A minibinder for the carbon storage regulator

The target was the carbon storage regulator of Gammaproteobacteria.

Target sequence: MGLILARRIDQEFVLFAAAGANPAQLAEQLKEGIRIRVHDIENGKAYVDISAPQDITILRSELIRSA

Starting binder sequence: SNNELIKTIKVPLDEEIIENLIDIEALLSKEDGKLYLSAQFAYEIDGVLQSPNYVILFEVDDKDDYDSLKDGSDVPFYVEDDTVYFLIYA

Structure prediction before any mutation:
Amino acid sequence: MGLILARRIDQEFVLFAAAGANPAQLAEQLKEGIRIRVHDIENGKAYVDISAPQDITILRSELIRSA
Amino acid sequence: SNNELIKTIKVPLDEEIIENLIDIEALLSKEDGKLYLSAQFAYEIDGVLQSPNYVILFEVDDKDDYDSLKDGSDVPFYVEDDTVYFLIYA
């Protein structure tokens, strides 16, 4: 079981390299892939199960605050 | 319904993370007879946004408590002494 996020239509989550990630280590981690699985769909929400390496940051898009 | 506190899950964080927290989200999930806490922490240090995630398997002693817990529900929390306390009510 990975991280569960709830998303409605048009909502996003973003995957990006974690701060300070070593590029060679990240490439090695990605050999196993990032798994994204629909855990459940209920009441207009998709509950998404995300299994990613530790050097991949998973973030709900509404938390990205740009100046 | 009981709506009693049945478990507290503690996640200690560095002081620098606590001081720069933007948001905490936690969802309860159920799969294959197991319970999980999916917790996401967002913080920003030196203009760099970070979001460590925790997936914590836990158990409850009472099957009635397990059955009353709702998959996908929000998990309330509070922060004290650089520790986030996630509260499981059943």

All structures and effects described here were computed by prediction, and none was measured.

The first round introduced P52A and I56V, and under these mutations the predicted interface became stronger. Both positions lay in the binder's fourth strand, and neither made steady contact with the target before or after, so their contacts did not explain the gain. Proline lacks a backbone NH and fits poorly in many strands, so its removal may have helped indirectly, but its effect could not be separated from that of I56V. Both mutations were carried forward.

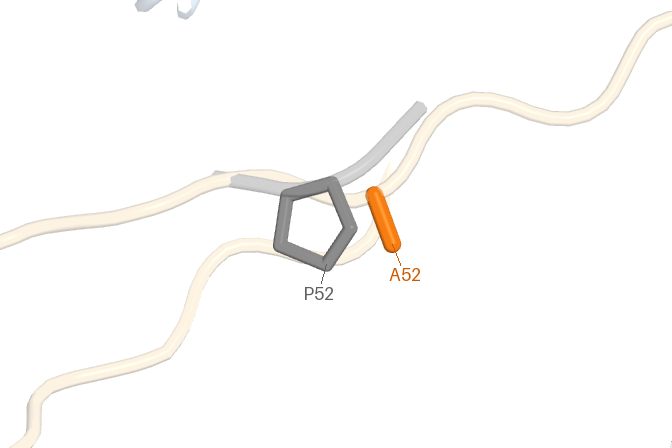
P52A, with no target residue near enough to draw; close-ups show the old side chain in gray, the new one in orange and target residues in blue. Each close-up shows one of several predicted models, with close polar atoms joined by dashes; the text counts only contacts that most of the models share.

In round two, predicted affinity after E31D and S51P was greatly reduced. The variant could not be placed reliably on the target. E31, in the binder's second strand, had rested against the target's M1 and H39 and formed a salt bridge with its R37, while S51, in the fourth, had hydrogen-bonded to the backbone of target I58. Aspartate has a shorter reach than glutamate, and proline removes a hydroxyl and constrains the backbone. Either could have been responsible, and both were dropped.

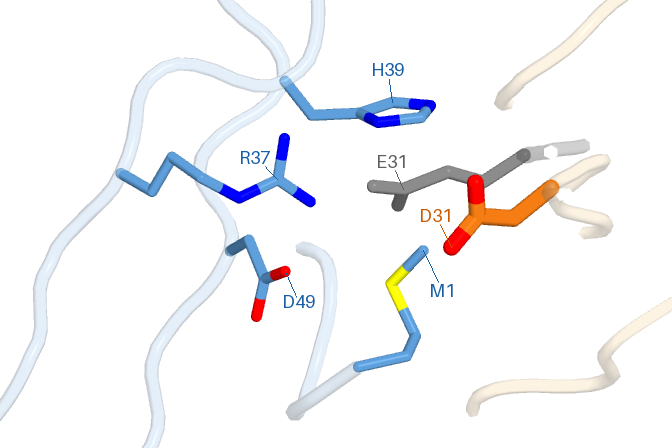
E31D, overlaid on the earlier design's pose, with target M1, R37, H39 and D49.

Following S51T and K70Y in round three, the binder was predicted to bind far more weakly. No dependable binding mode emerged. Threonine kept a hydroxyl at position 51, but its extra methyl may have crowded the approach to the backbone of target I58. Tyrosine removed the charge of K70, a binder loop residue that had formed a salt bridge with target E42. The two effects could not be told apart, and the pair was discarded.

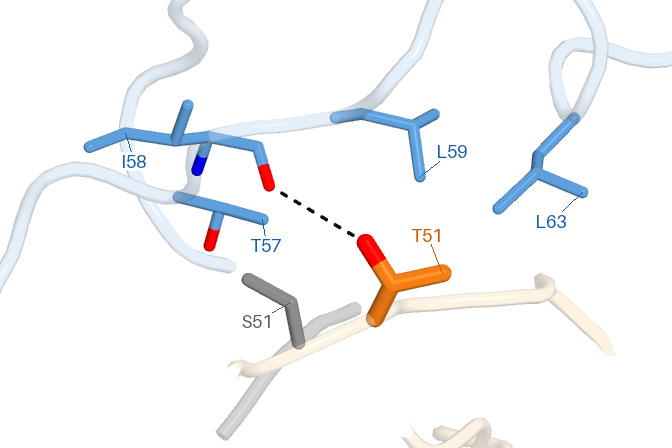
S51T beside target T57, I58, L59 and L63.

Once L27F and Q50T were introduced in round four, the modelled interaction weakened sharply. The variant's position on the target was uncertain. L27, in the binder's second strand, had lain against the target's hydrophobic I4 and L5, and Q50, in the fourth, had touched its A19. Phenylalanine is also hydrophobic, but its rigid ring may not have fitted the space that suited leucine. The branched threonine could equally have disturbed its surroundings. Neither was kept.

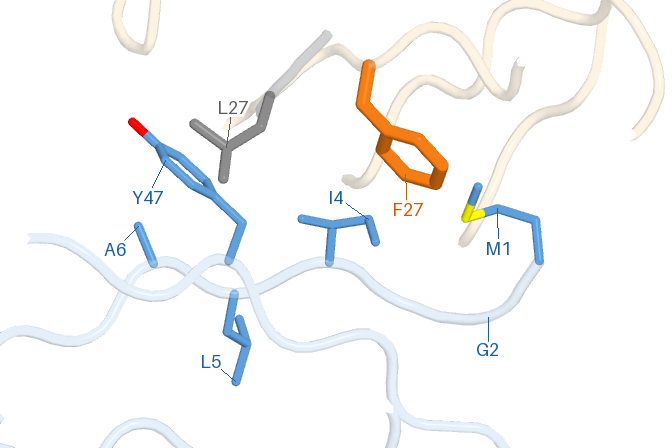
L27F, superimposed on the earlier design's pose, with target M1, G2, I4, L5, A6 and Y47.

Under Y36K and V55Y, in round five, the predicted interface became weaker. Both binder positions, in the third and fourth strands respectively, faced the target's N-terminus. K36 kept the tyrosine's contact with target M1, reached I4, and added a hydrogen bond to the backbone of G2 and a salt bridge with D49. Y55 touched target L3 as well as M1 and G2. Other contacts appeared nearby, although binder E31 lost touch with M1. These mostly favorable-looking changes did not account for the decline, a reminder that a more extensive interface need not be a better one. The best design so far stood.

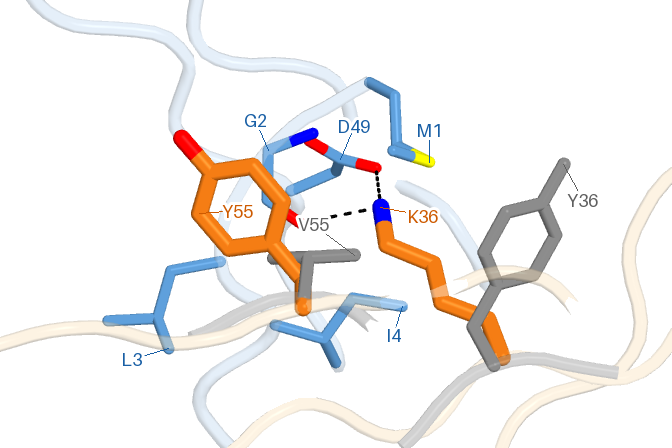
V55Y and Y36K with target M1, G2, L3, I4 and D49.

Round six tested E25D, and predicted affinity was essentially unchanged. At this site in the binder's second strand, aspartate lay against target R60 and formed a salt bridge with it, just as glutamate had. The shorter acid apparently did the same job. A salt bridge also appeared between binder E44 and target R65, without evident benefit, and the mutation was not adopted.

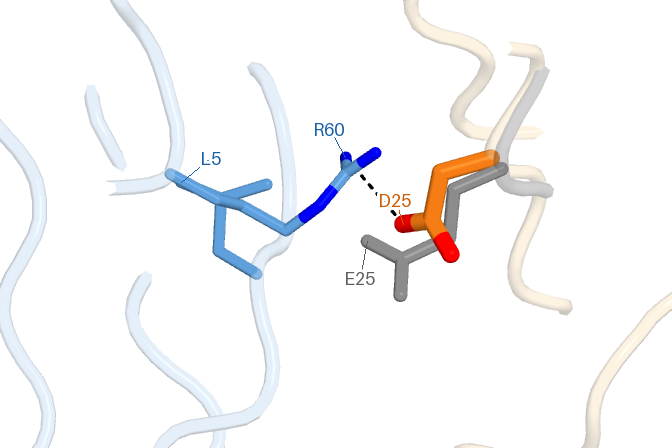
E25D with target L5 and R60.

Following S29H and Y36L in round seven, the binder was expected to bind much more weakly. The prediction settled on no trustworthy complex. S29, in the binder's second strand, had only grazed the target's M1, I4 and H39, and a histidine ring may have been too large for that spot. Leucine at position 36 gave up the aromatic surface that had met target M1. With the blame unresolved, both mutations were left behind.

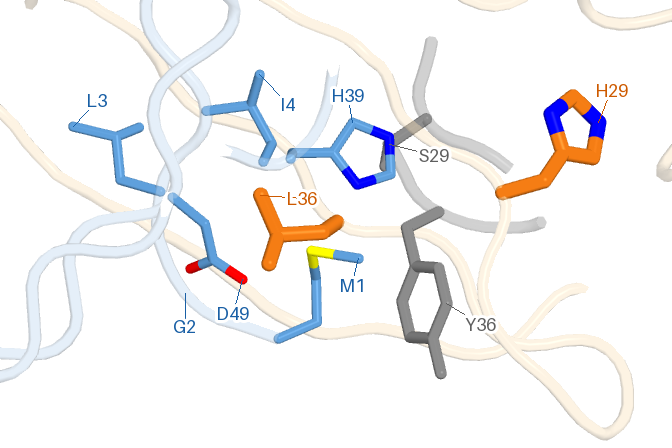
S29H and Y36L, laid over the earlier design's pose, with target M1, G2, L3, I4, H39 and D49.

Once Q40D and V55D were introduced in round eight, the predicted interaction became far weaker. No pose could be assigned with confidence. Q40, in the binder's third strand, had touched target L3 and hydrogen-bonded to R60 and the backbone of I58, while binder V55 had rested on target M1 and G2. Both mutations put charge beside nonpolar groups, where shedding water is costly, and aspartate also lacks the amide's hydrogen bond donor. Either drawback might have mattered, and the variant was set aside.

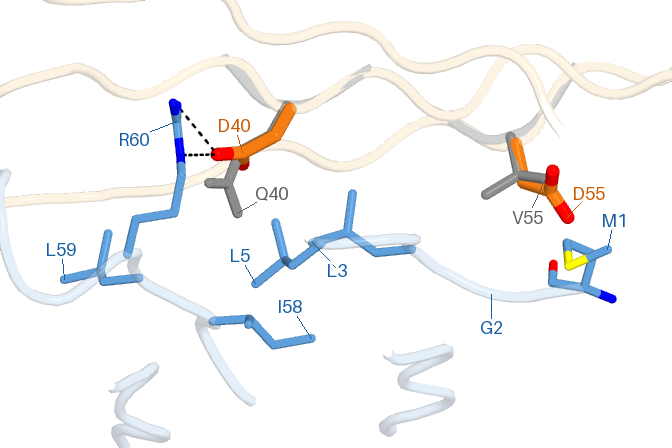
Q40D and V55D with target M1, G2, L3, L5, I58, L59 and R60.

Under L49W and S51I, in round nine, the modelled interface became much weaker. The variant again lacked a reliable placement. L49, in the binder's fourth strand, had nestled against target L59 and I64, where tryptophan may have been too bulky. Isoleucine at position 51 had no hydroxyl to offer the backbone of target I58. Like the proline and threonine variants, this one was consistent with a need for serine there, though each had carried a second mutation. Neither change was retained.

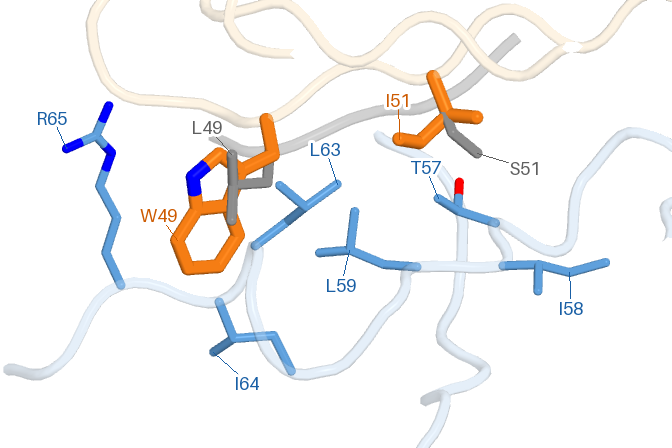
L49W and S51I with target T57, I58, L59, L63, I64 and R65.

In round ten, predicted affinity after Q40R alone was reduced. The arginine lay along target L3 and L5, but the hydrogen bonds to the target's I58 backbone and R60 were gone. Neighboring contacts shifted too, with binder V55 exchanging target M1 for L3 and binder S51 meeting target L59. The added nonpolar contact apparently did not make up for the lost polar fit, and a positive charge near R60 may have added to the cost. Glutamine stayed in place.

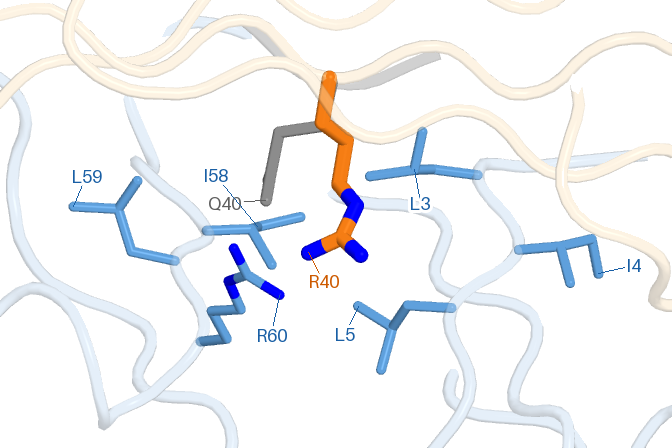
Q40R with target L3, I4, L5, I58, L59 and R60.

Following Q40N in round eleven, the binder was predicted to bind more strongly. Asparagine preserved the contact with target L3 and the hydrogen bond to the I58 backbone, while giving up the bond to R60. Set beside the arginine result, this suggested that the backbone bond was the more valuable one. A shorter amide has less flexibility to lose on binding and may have fitted more comfortably. This variant became the best design so far.

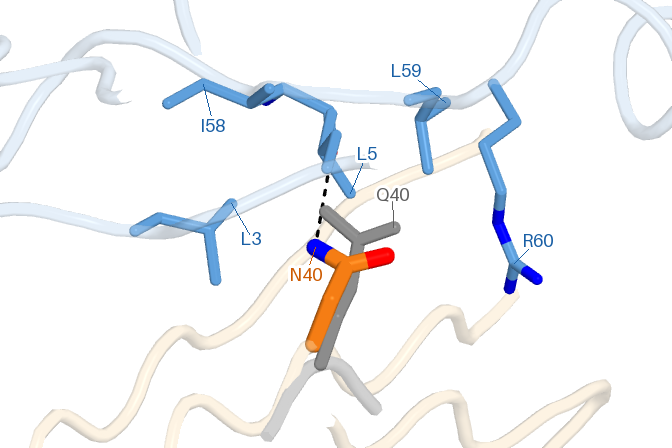
Q40N with target L3, L5, I58, L59 and R60.

Once E31W was introduced in round twelve, the computed interaction weakened. Tryptophan lay against the target's M1, R37 and H39 but could not form the salt bridge with R37. It also removed a negative charge that had sat close to target D49. The result suggested that pairing with R37 was worth more than the ring's surface and any relief from repulsion, so glutamate was retained.

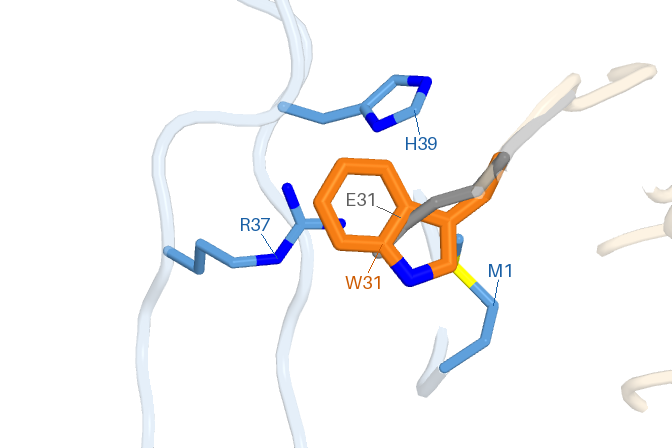
E31W with target M1, R37 and H39.

Under S38A, in round thirteen, the predicted interface became far weaker. No credible arrangement of the two chains was found. S38, in the binder's third strand, had touched target I4 and hydrogen-bonded to its backbone. Since alanine differs from serine only in lacking the hydroxyl, and nothing else had changed, this was good evidence that the hydrogen bond helped to anchor the modelled complex. The serine was kept.

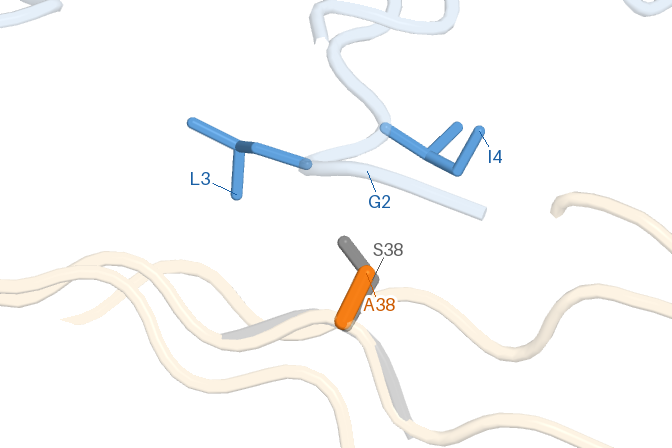
S38A with target G2, L3 and I4.

Round fourteen returned to E25D, now in the design carrying Q40N, and predicted affinity was improved. D25 still touched target R60 but no longer formed a salt bridge with it, and binder L27 gained a contact with target Y47. These contacts offered no clear explanation. The same mutation had been neutral in round six, so its effect may have depended on binder residue 40, which had since stopped bonding to R60, or partly reflected variation between predictions. It was carried forward.

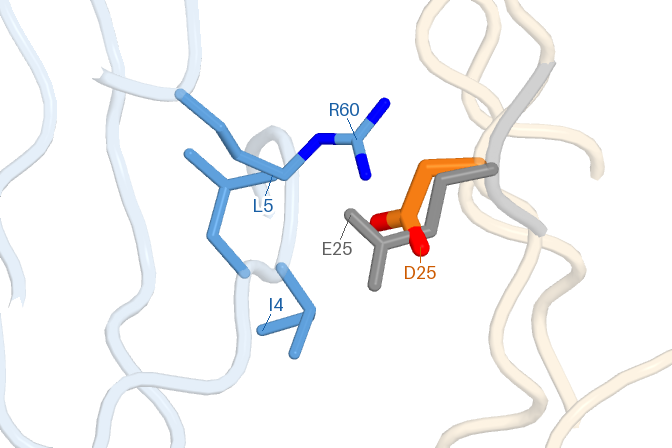
E25D with target I4, L5 and R60.

Following S29G and Q50N in round fifteen, the binder was expected to bind more strongly. G29 barely reached target M1 and I4, and N50 traded glutamine's firmer contact with target A19 for glancing ones with A19, T57 and L59. Binder E31 came to rest against target H39, while the contact between binder L27 and target Y47 disappeared. Smaller side chains may have let their neighbors settle, but neither mutation could be credited alone. Both joined the best design so far.

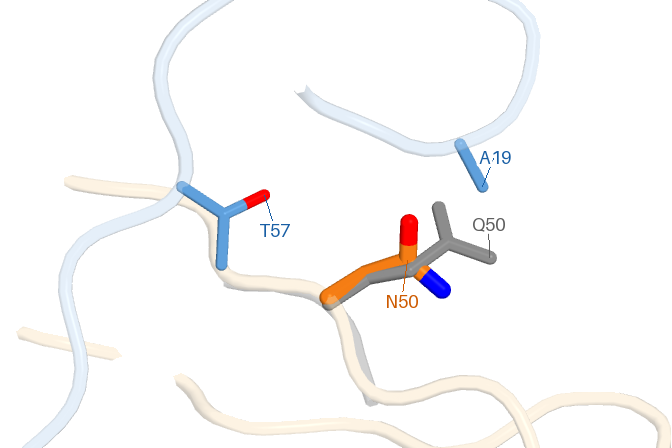
Q50N with target A19 and T57.

Once Y36A and N40F were introduced in round sixteen, the predicted interaction weakened greatly. A36 still touched target M1, though with much less surface to offer. F40 met the target's L3, I58, L59 and L63 but could not hydrogen-bond to the I58 backbone. Binder L27 regained target Y47, whereas binder E31 and S51 lost target M1 and L59, respectively. As with arginine, nonpolar contact at position 40 may have been a poor substitute for the backbone bond, although Y36A could also have caused the loss. Both were rejected.

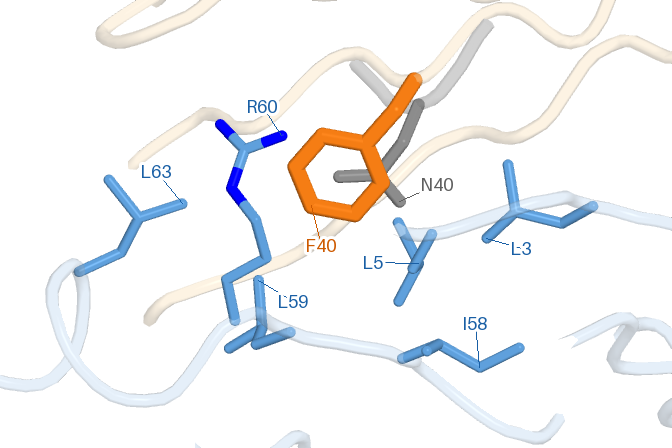
N40F with target L3, L5, I58, L59, R60 and L63.

The best design overall came from round fifteen and carried E25D, S29G, Q40N, Q50N, P52A and I56V. Its interface was modelled with confidence and predicted to be far stronger than that of the starting design.

Final binder sequence: SNNELIKTIKVPLDEEIIENLIDIDALLGKEDGKLYLSANFAYEIDGVLNSANYVVLFEVDDKDDYDSLKDGSDVPFYVEDDTVYFLIYA

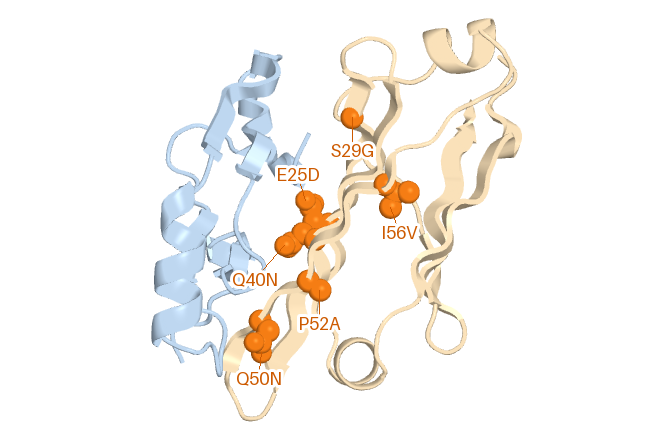
The whole final complex, with the target in pale blue, the binder in pale orange and side chains that differ from the start as orange spheres.

The predictions favored a binder whose strands offered compact polar side chains to the target's backbone. The best evidence was for serine at binder position 38, bonding to target I4, and a neutral amide at 40, preferably asparagine, bonding to target I58. Serine at 51, also bonding to I58, had support only from paired mutations. Glutamate at 31 was favored opposite target R37. Near target R60, the best design had aspartates at 23 and 25, with only D23 forming a salt bridge, and its loop residues K70 and D71 met target E42 and H39.

Around these polar anchors, the favored design kept its original nonpolar contacts: L27 against target I4 and L5, L49 against target L59 and I64, and Y36 and V55 at the target's N-terminus. Small residues suited binder positions 29 and 52, although these too were tested only in pairs. The predictions argued against removing the hydroxyl at 38, placing arginine at 40 or exchanging the acid at 31 for tryptophan, and, less directly, against adding bulk or charge at the nonpolar sites. Extra contact was generally a poor trade when it cost a hydrogen bond to the target's backbone.